Biochemist: A phenylalanine on one helix stands out in this site. The target is a DUF1540 domain-containing protein from Clostridium: MNKLGCSAMDCVNNISGLCSANVILVTGHDASSSSGTQCGTFAEKSFKNAVTSVGNTNYVGELKQIFSNNSEILMSPEVKCEARKCAYNKRGECSADNLVIFGPEARSSYGTACETFIEG

The starting antibody Fv is: VH: EVQLVESGAEVKKPGSSVKVSCKASGDNVLNGIYSWVRQAPGQGLEWMGGIVPIKGIENYAQKFQGRVTITADESTSTAYMELSSLRSEDTAVYYCARNGVYYNDDTGYNAVMVVWGQGTTVTVSS VL: QSALTQPASVSGSLGQSVTISCTGSSSDSGDYYHVSWYQQHPGKAPNLMIYDDDRASGVSNRFSGSKSGNTASLTISGLQAEDEADYYCSSLADDGVYVFGGGTKLTVL

Co-folded model of the target and the binder:
């Protein structure tokens, strides 16, 4: 299971730097660097977007995280990836053990990037 | 099957606050989306606000902004609505509702108020 | 004023059909508009009848929903005495607020 941290605090799925989605998609099919990638699952924090994102919500992971007494990441999404040039992309799935989505001022997917991207 | 049971009727004085509870059974409150809707005598339905507990996000109708607070407590499986600075025109039946989520091919996911509580009558009088 | 406009009342005879309209105030060409319909008998909580053009579980096929442009319609065919109630349309507006129409009182003659 990938361990994902996310600085996009304005995303509806972001809970204290963790992602509550079941699945995310990193976009940027032809990206050659982190800046060419985005979190395609990003949705700006709002009540309407919270309502419409409920179908992609990791309830099990959130319950595990709430009841855990340690600081280990237990809530993390499945990471699918379109960035074919990334060394961690294995047939559209991310193989990195630890991922960082960067976008502290992001207001849309375009303000985010996969910081863990490595061309190879 | 989810059921919603609201707290009992209340009589309040102007200027005070009321907190109505909505206990969810059959599923934990954390797993749902909850709305509060009121209806003054002889009047229509008025949405006050709602909460998505799993996302920690709530919203309120502009008319109630600053006077209403909606919360959820997963340990007791209960949603709450608190309305402050009560006036006589706040006399109404207050409903809680759990939203059901559905998928529409044209527009994606959407939500409607599927399960309703029995309603709580709040009377504000001097 | 409500963003969803309904007639205050409609009436129909037993066995006939009636249509209740629900018109949104924000209009542009071709945008899709989600509307749900609730039935309320006196002293009872509202009951979900229709969402978009689908019936809620257990709702008679005499009830149908449709939409044309910025107007949604609830049609009740084969009117029965128990159909006499208040009917409300609702939608989730762009600002994340659920909005109800003003309600329509259906009288069965």
């Amino acid at each position: 299971m990938n361990k994902l941290g996310c600085s996009a605090m304005d995303c509806v799925n972001n809970i204290s730097g963790l992602c509550s989605a079941n699945v995310i998609l990193v976009t940027g099919h032809d990206a050659s660097s982190s800046s060419g990638t985005q979190c395609g699952t990003f949705a700006e924090k709002s009540f309407k977007n919270a309502v419409t994102s409920v179908g992609n919500t990791n309830y099990v992971g959130e319950l595990k995280q709430i009841f855990s007494n340690n600081s280990e990441i237990l809530m993390s999404p499945e990471v699918k990836c379109e960035a074919r040039k990334c060394a961690y992309n294995k047939r559209g799935e991310c193989s990195a053990d630890n991922l960082v989505i960067f976008g502290p001022e992001a207001r849309s997917s375009y303000g985010t990037a996969c910081e863990t991207f490595i061309e190879g | 099957e989810v059921q919603l049971v609201e707290s009992g009727a209340e009589v309040k004085k102007p200027g005070s606050s009321v907190k109505v509870s909505c206990k969810a059974s059959g599923d934990n409150v954390l797993n749902g989306i909850y709305s509060w809707v009121r209806q003054a005598p002889g009047q229509g339905l008025e949405w006050m606000g709602g909460i998505v507990p799993i996302k920690g996000i709530e919203n309120y109708a502009q008319k109630f902004q600053g006077r209403v607070t909606i919360t959820a407590d997963e340990s007791t499986s209960t949603a709450y609505m608190e309305l402050s600075s009560l006036r006589s025109e706040d006399t109404a039946v207050y409903y809680c509702a759990r939203n059901g989520v559905y998928y529409n091919d044209d527009t994606g996911y959407n939500a409607v108020m599927v399960v309703w509580g029995q309603g709580t009558t709040v009377t504000v009088s001097s | 004023q409500s963003a969803l406009t309904q007639p205050a009342s409609v009436s129909g005879s037993l066995g006939q059909s009636v249509t209740i309209s629900c018109t949104g105030s924000s209009s542009d060409s071709g945008d899709y508009y989600h509307v749900s319909w609730y039935q309320q008998h006196p002293g009872k909580a509202p009951n979900l009848m229709i969402y978009d053009d689908d019936r809620a579980s257990g709702v008679s096929n005499r009830f149908s929903g449709s939409k044309s442009g910025n107007t949604a319609s609830l049609t009740i065919s084969g009117l029965q005495a128990e159909d006499e109630a208040d009917y409300y349309c609702s939608s989730l507006a762009d600002d994340g607020v659920y909005v109800f129409g003003g309600g329509t009182k259906l009288t069965v003659l």

How does it meet that ring?

Structural biologist: H:W47, H:V52, H:I57 and H:N59 surround the target's F47, while L:D94 forms a salt bridge with neighbouring K48. H: and L: mark the heavy and light chains, each numbered sequentially, and target residues have no prefix. All structures and outcomes here come from computation, not from experiment.

Biochemist: What do H:D27E and H:N110D do?

Structural biologist: Neither original residue keeps contact with the target, and the mutant is predicted to be tolerated, without gain. The replacements make no lasting contact either, so the starting design stays.

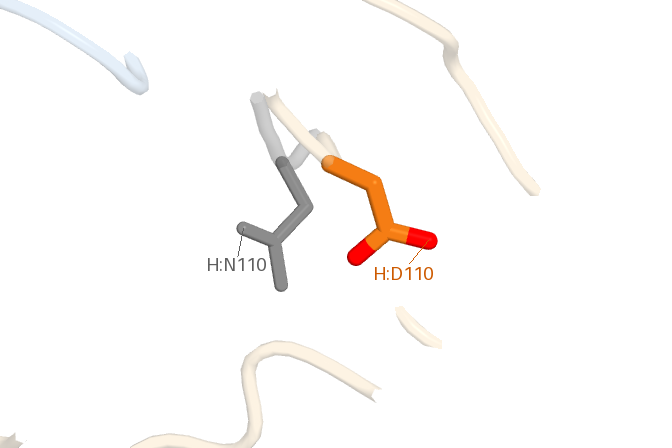
H:N110D, with the old side chain gray and the new one orange; target residues, blue in close-ups, are too distant to appear here. Dashes in these pictures mark polar contacts in a single prediction; the text follows the consensus of the predictions, so the two can differ.

Biochemist: And H:N31Y with H:Y109D?

Structural biologist: H:N31 only grazes Y59, and H:Y109 rests on T52. The modelled interface improves, making this the best design so far. H:Y31 lies against Y59 and L63, with a backbone hydrogen bond to Y59. H:D109 lets go of T52, while L:L92 gains V51. The new ring plausibly covers more hydrophobic surface, though neither edit is tested alone.

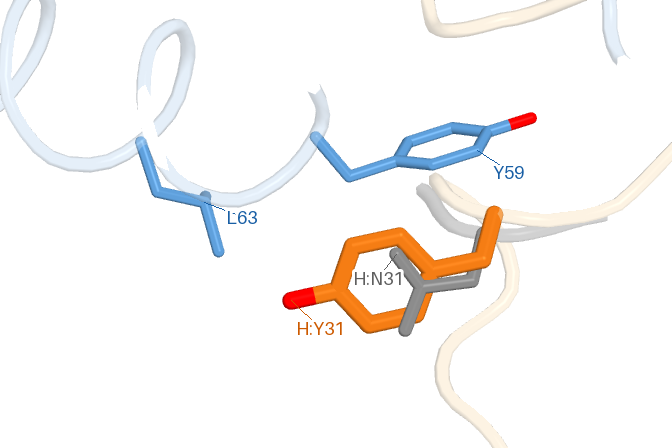
H:N31Y beside the target's Y59 and L63.

Biochemist: Building on that, what about H:I51Y, H:N104Q and H:N110R?

Structural biologist: H:I51 brushes F47, H:N104 brushes G55, and H:N110 now sits against V51. The modelled interface is about as good, so nothing is kept. H:Y51 remains marginal, and the other two lose contact. H:A111 gains V51 and H:D109 gains G55, perhaps offsetting losses that include H:V101 leaving V54.

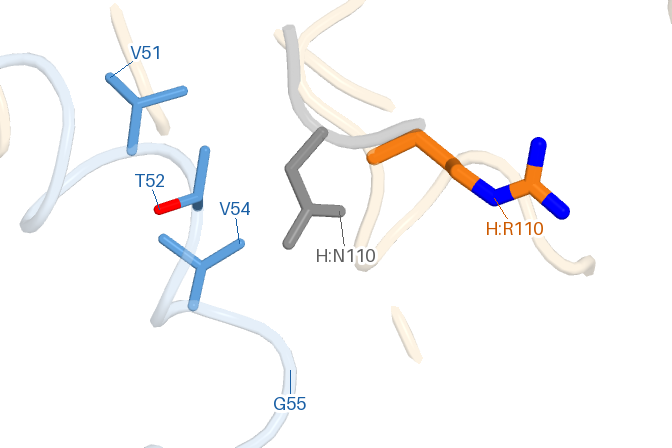
H:N110R near the target's V51, T52, V54 and G55.

Biochemist: How do H:Y103H and H:D105S fare?

Structural biologist: H:Y103 skims N22, G55 and T57, and H:D105 has no regular partner. Predicted binding hardly changes, and the edits are dropped. H:H103 skims only G55 and H:S105 stays free, suggesting that both positions are peripheral.

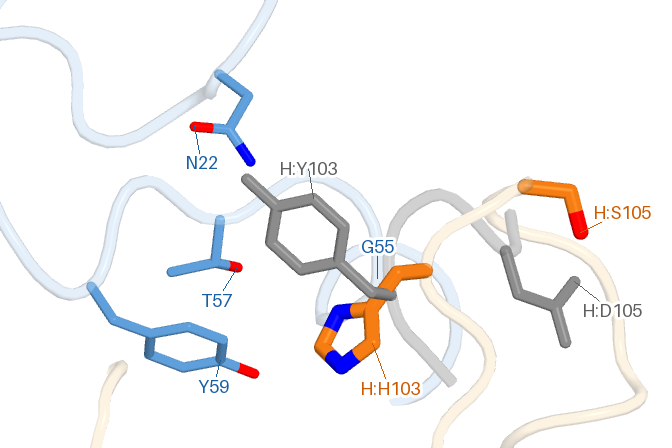
H:Y103H and H:D105S with the target's N22, G55, T57 and Y59.

Biochemist: What about H:V52L, H:I54M and H:N99Y?

Structural biologist: H:V52 nestles against F47, A50 and V51, H:I54 meets T57, Y59 and E62, and H:N99 just reaches V51. This mutant is predicted to bind more weakly and is set aside. H:L52 merely grazes F47 and A50, H:M54 meets E62 and L63, and H:Y99 finds no stable contact. Leucine may fit poorly where compact valine sits, but the other edits could share the blame.

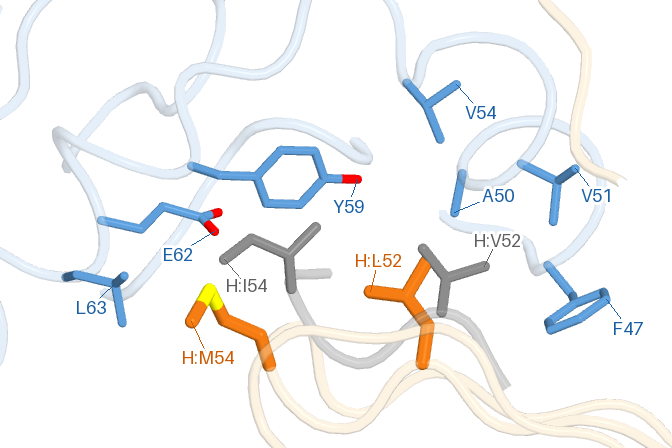
H:I54M and H:V52L with target residues including F47, A50, E62 and L63.

Biochemist: And H:D105E, H:N110Y and L:A93L?

Structural biologist: H:D105 is free, H:N110 leans on V51, and L:A93 brushes K48. The set is predicted to be tolerated but offers no advantage, so it is not retained. H:E105 and H:Y110 hold no contact, and L:L93 still only brushes K48. The contact from H:N110 looks dispensable.

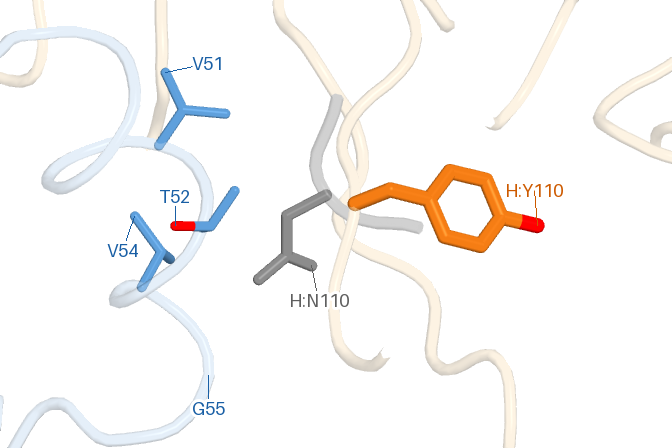
H:N110Y near the target's V51, T52, V54 and G55.

Biochemist: Suppose H:D105E comes with H:N104D instead?

Structural biologist: Of the original pair, only H:N104 reaches the target, lightly, at G55. The result is a predicted loss, and both are discarded. Neither new side chain engages the target, and H:D109 gains T52, so the contacts do not explain it.

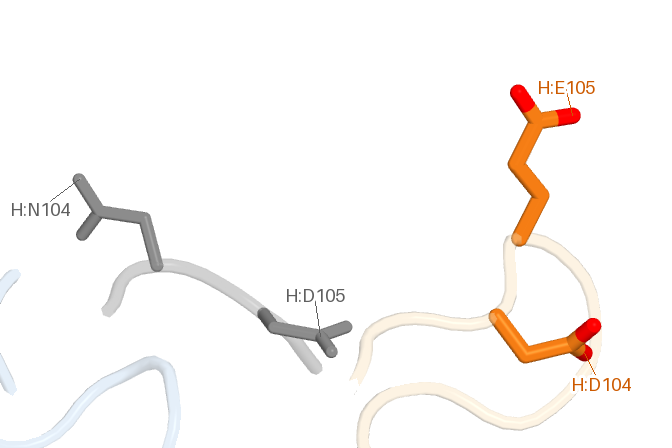
H:N104D and H:D105E, with the old binder overlaid on the new pose and no target residue near enough to draw.

Biochemist: What happens with H:D106E, L:D94N and L:Y98A?

Structural biologist: H:D106 has no steady partner, L:D94 pairs with K48, and L:Y98 skims F47 and V51. The modelled interface deteriorates, so the best design so far stands. H:E106 remains free, L:N94 only grazes K48, L:A98 loses contact, and L:L92 leaves V51. Neutral asparagine cannot form the salt bridge, a likely cost, although removing the tyrosine ring may matter too.

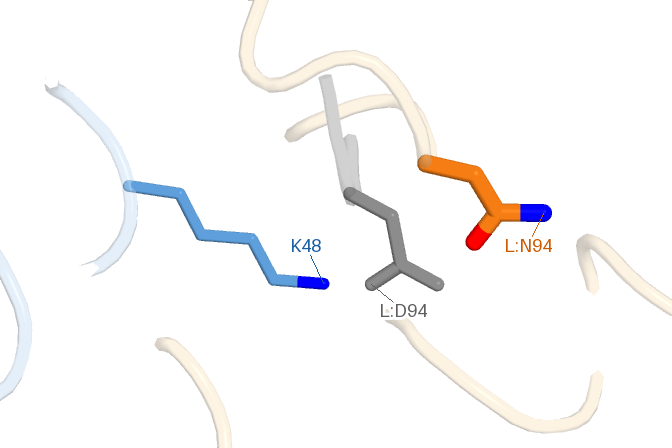
L:D94N beside the target's K48.

Biochemist: And H:I51S with L:G96I?

Structural biologist: Both original residues lightly touch F47, and L:G96 also brushes K48. The pair is predicted to be damaging and is left behind. Both replacements still graze F47, but the pose shifts. Despite some new contacts, H:I57 loses F47, H:K55 loses A50 and H:V101 loses V54. Either a smaller residue within the heavy domain or bulk in place of glycine might reshape the loops.

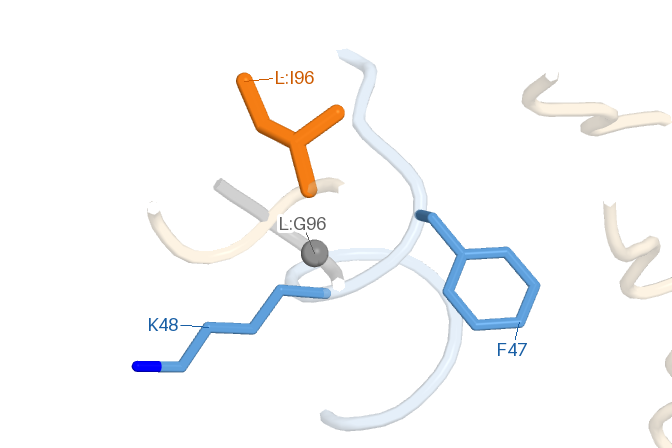
L:G96I beside the target's F47 and K48.

Biochemist: How about H:Y31I, H:K55H and L:V97T?

Structural biologist: H:Y31 holds Y59 and L63. H:K55 hydrogen-bonds to N13, S20 and T57 and lies along A50 and T57, while L:V97 has no lasting contact. This is a predicted gain, and all three edits carry forward. In a shifted pose, H:H55 hydrogen-bonds to the V12 backbone and rests against I15 and K45. H:I31 keeps L63, and L:T97 stays free. H:I33 trades V54 for F47, and H:A111 bonds to V51, backbone to backbone. Histidine may suit this spot by combining a flat surface with a hydrogen-bond donor, but its share is not isolated.

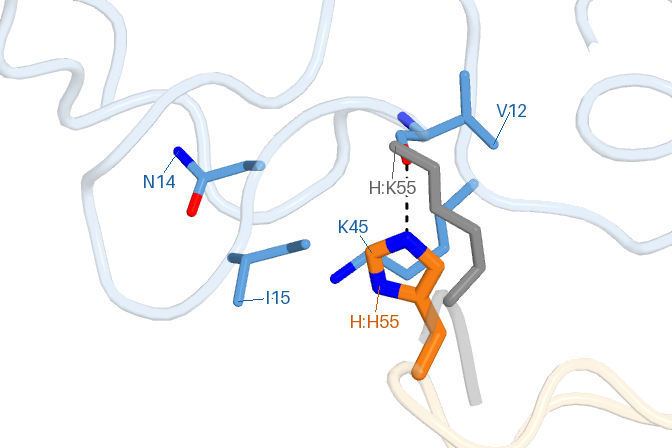
H:K55H with the target's V12, N14, I15 and K45, the old binder overlaid on the new pose.

Biochemist: What follows from H:D27E, H:N99L and L:A93L?

Structural biologist: None of those positions now has a steady contact. The predicted loss is large, and the mutant is rejected. H:E27 and H:L99 stay unengaged, and L:L93 grazes K48. The pose moves, taking H:I33 and H:W47 off F47 and H:I54 off I15. Uncovering F47 may outweigh the contacts gained with V51, V54 and T57, though no single edit can be blamed.

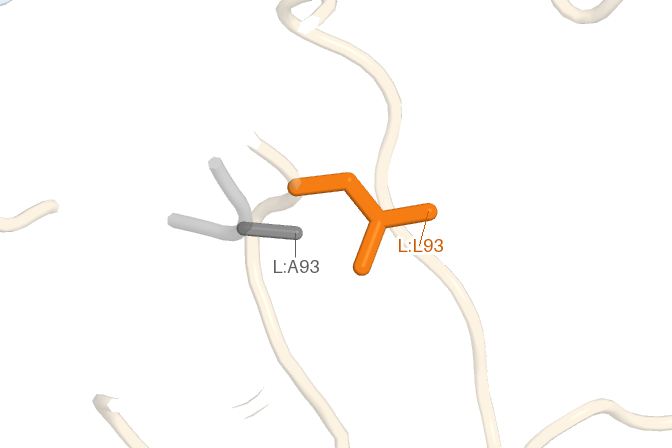
L:A93L, with no target residue near enough to draw.

Biochemist: And H:N99L alongside H:V112I and H:M113D?

Structural biologist: Again, none of the original residues engages the target. This mutant is predicted to bind more tightly and becomes the best design so far. H:L99 settles against V51 and V54, H:I112 joins it at V54, and H:D113 stays free. H:A111 loses its contacts, but L:Y33 and L:L92 gain K48, and L:H34 gains T52. Aliphatic side chains probably suit the two valines, yet H:N99L also appears in the previous mutant, so any benefit seems to depend on its companions.

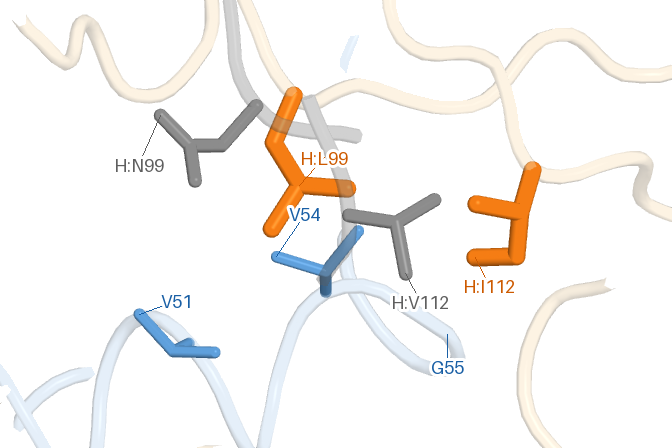
H:N99L and H:V112I with the target's V51, V54 and G55.

Biochemist: What do H:L30F and L:G96D do?

Structural biologist: H:L30 rests on I66, and L:G96 skims F47 and K48. The modelled interface deteriorates, and neither edit stays. L:D96 presses against F47 and K48 and hydrogen-bonds to their backbone, but L:D94 loses its backbone bond to K48, and H:F30 leaves I66. The new bonds apparently fail to repay those losses.

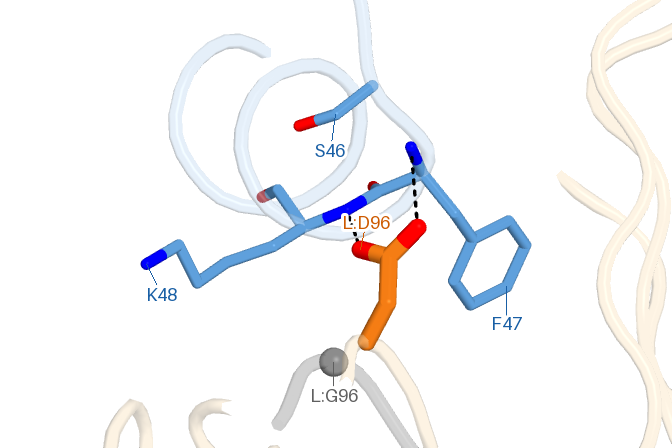
L:G96D beside the target's S46, F47 and K48.

Biochemist: And H:L30Y, H:I31F and H:H55D?

Structural biologist: H:L30 touches I66, H:I31 now covers Y59, E62 and L63, and H:H55 engages V12, I15 and K45. Together the edits are predicted to be damaging, so they are dropped. H:Y30 loses contact, H:F31 exchanges Y59 for I66, and H:D55 only grazes V12, N14 and K45. Aspartate lacks histidine's ring and donor, a plausible cost, and an aromatic replacement for H:L30 again seems to fit poorly.

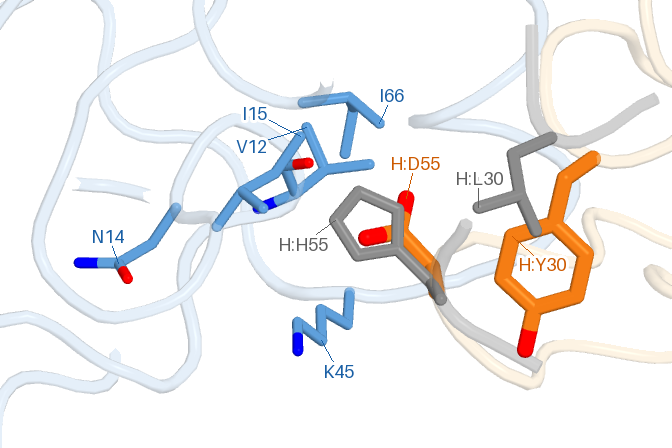
H:H55D and H:L30Y with the target's V12, N14, I15, K45 and I66.

Biochemist: Which design is best overall?

Structural biologist: The one carrying H:N31I, H:K55H, H:N99L, H:Y109D, H:V112I, H:M113D and L:V97T. It shows a large predicted gain over the start, with a confidently modelled interface. Its sequence is: VH: EVQLVESGAEVKKPGSSVKVSCKASGDNVLIGIYSWVRQAPGQGLEWMGGIVPIHGIENYAQKFQGRVTITADESTSTAYMELSSLRSEDTAVYYCARLGVYYNDDTGDNAIDVVWGQGTTVTVSS VL: QSALTQPASVSGSLGQSVTISCTGSSSDSGDYYHVSWYQQHPGKAPNLMIYDDDRASGVSNRFSGSKSGNTASLTISGLQAEDEADYYCSSLADDGTYVFGGGTKLTVL

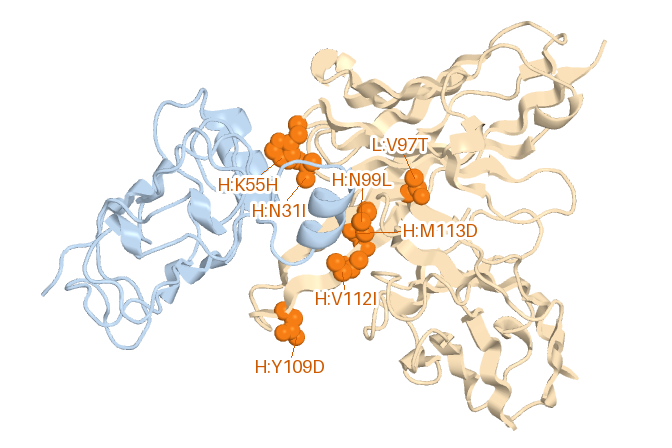
The whole final complex, with the target pale blue, the binder pale orange and side chains that differ from the start as orange spheres.

Biochemist: So what does this target want from a binder?

Structural biologist: The predictions favor hydrophobic cover for its helices. H:I33, H:W47, compact H:V52, H:I57 and L:Y98 enclose F47, helped by H:N59. Aliphatic H:L99 meets V51 and, with H:I112, V54, while H:L30 and H:I31 cover the stretch from Y59 to I66. At the polar spots, they favor an acid, L:D94, opposite K48 and a hydrogen-bonding ring, H:H55, by the V12 backbone.

They disfavor mutants with aromatics replacing H:L30, larger residues replacing H:V52 or L:G96, a broken K48 salt bridge or loosened packing around F47. Because the edits come in groups, these preferences are inferences, and each may depend on its surroundings.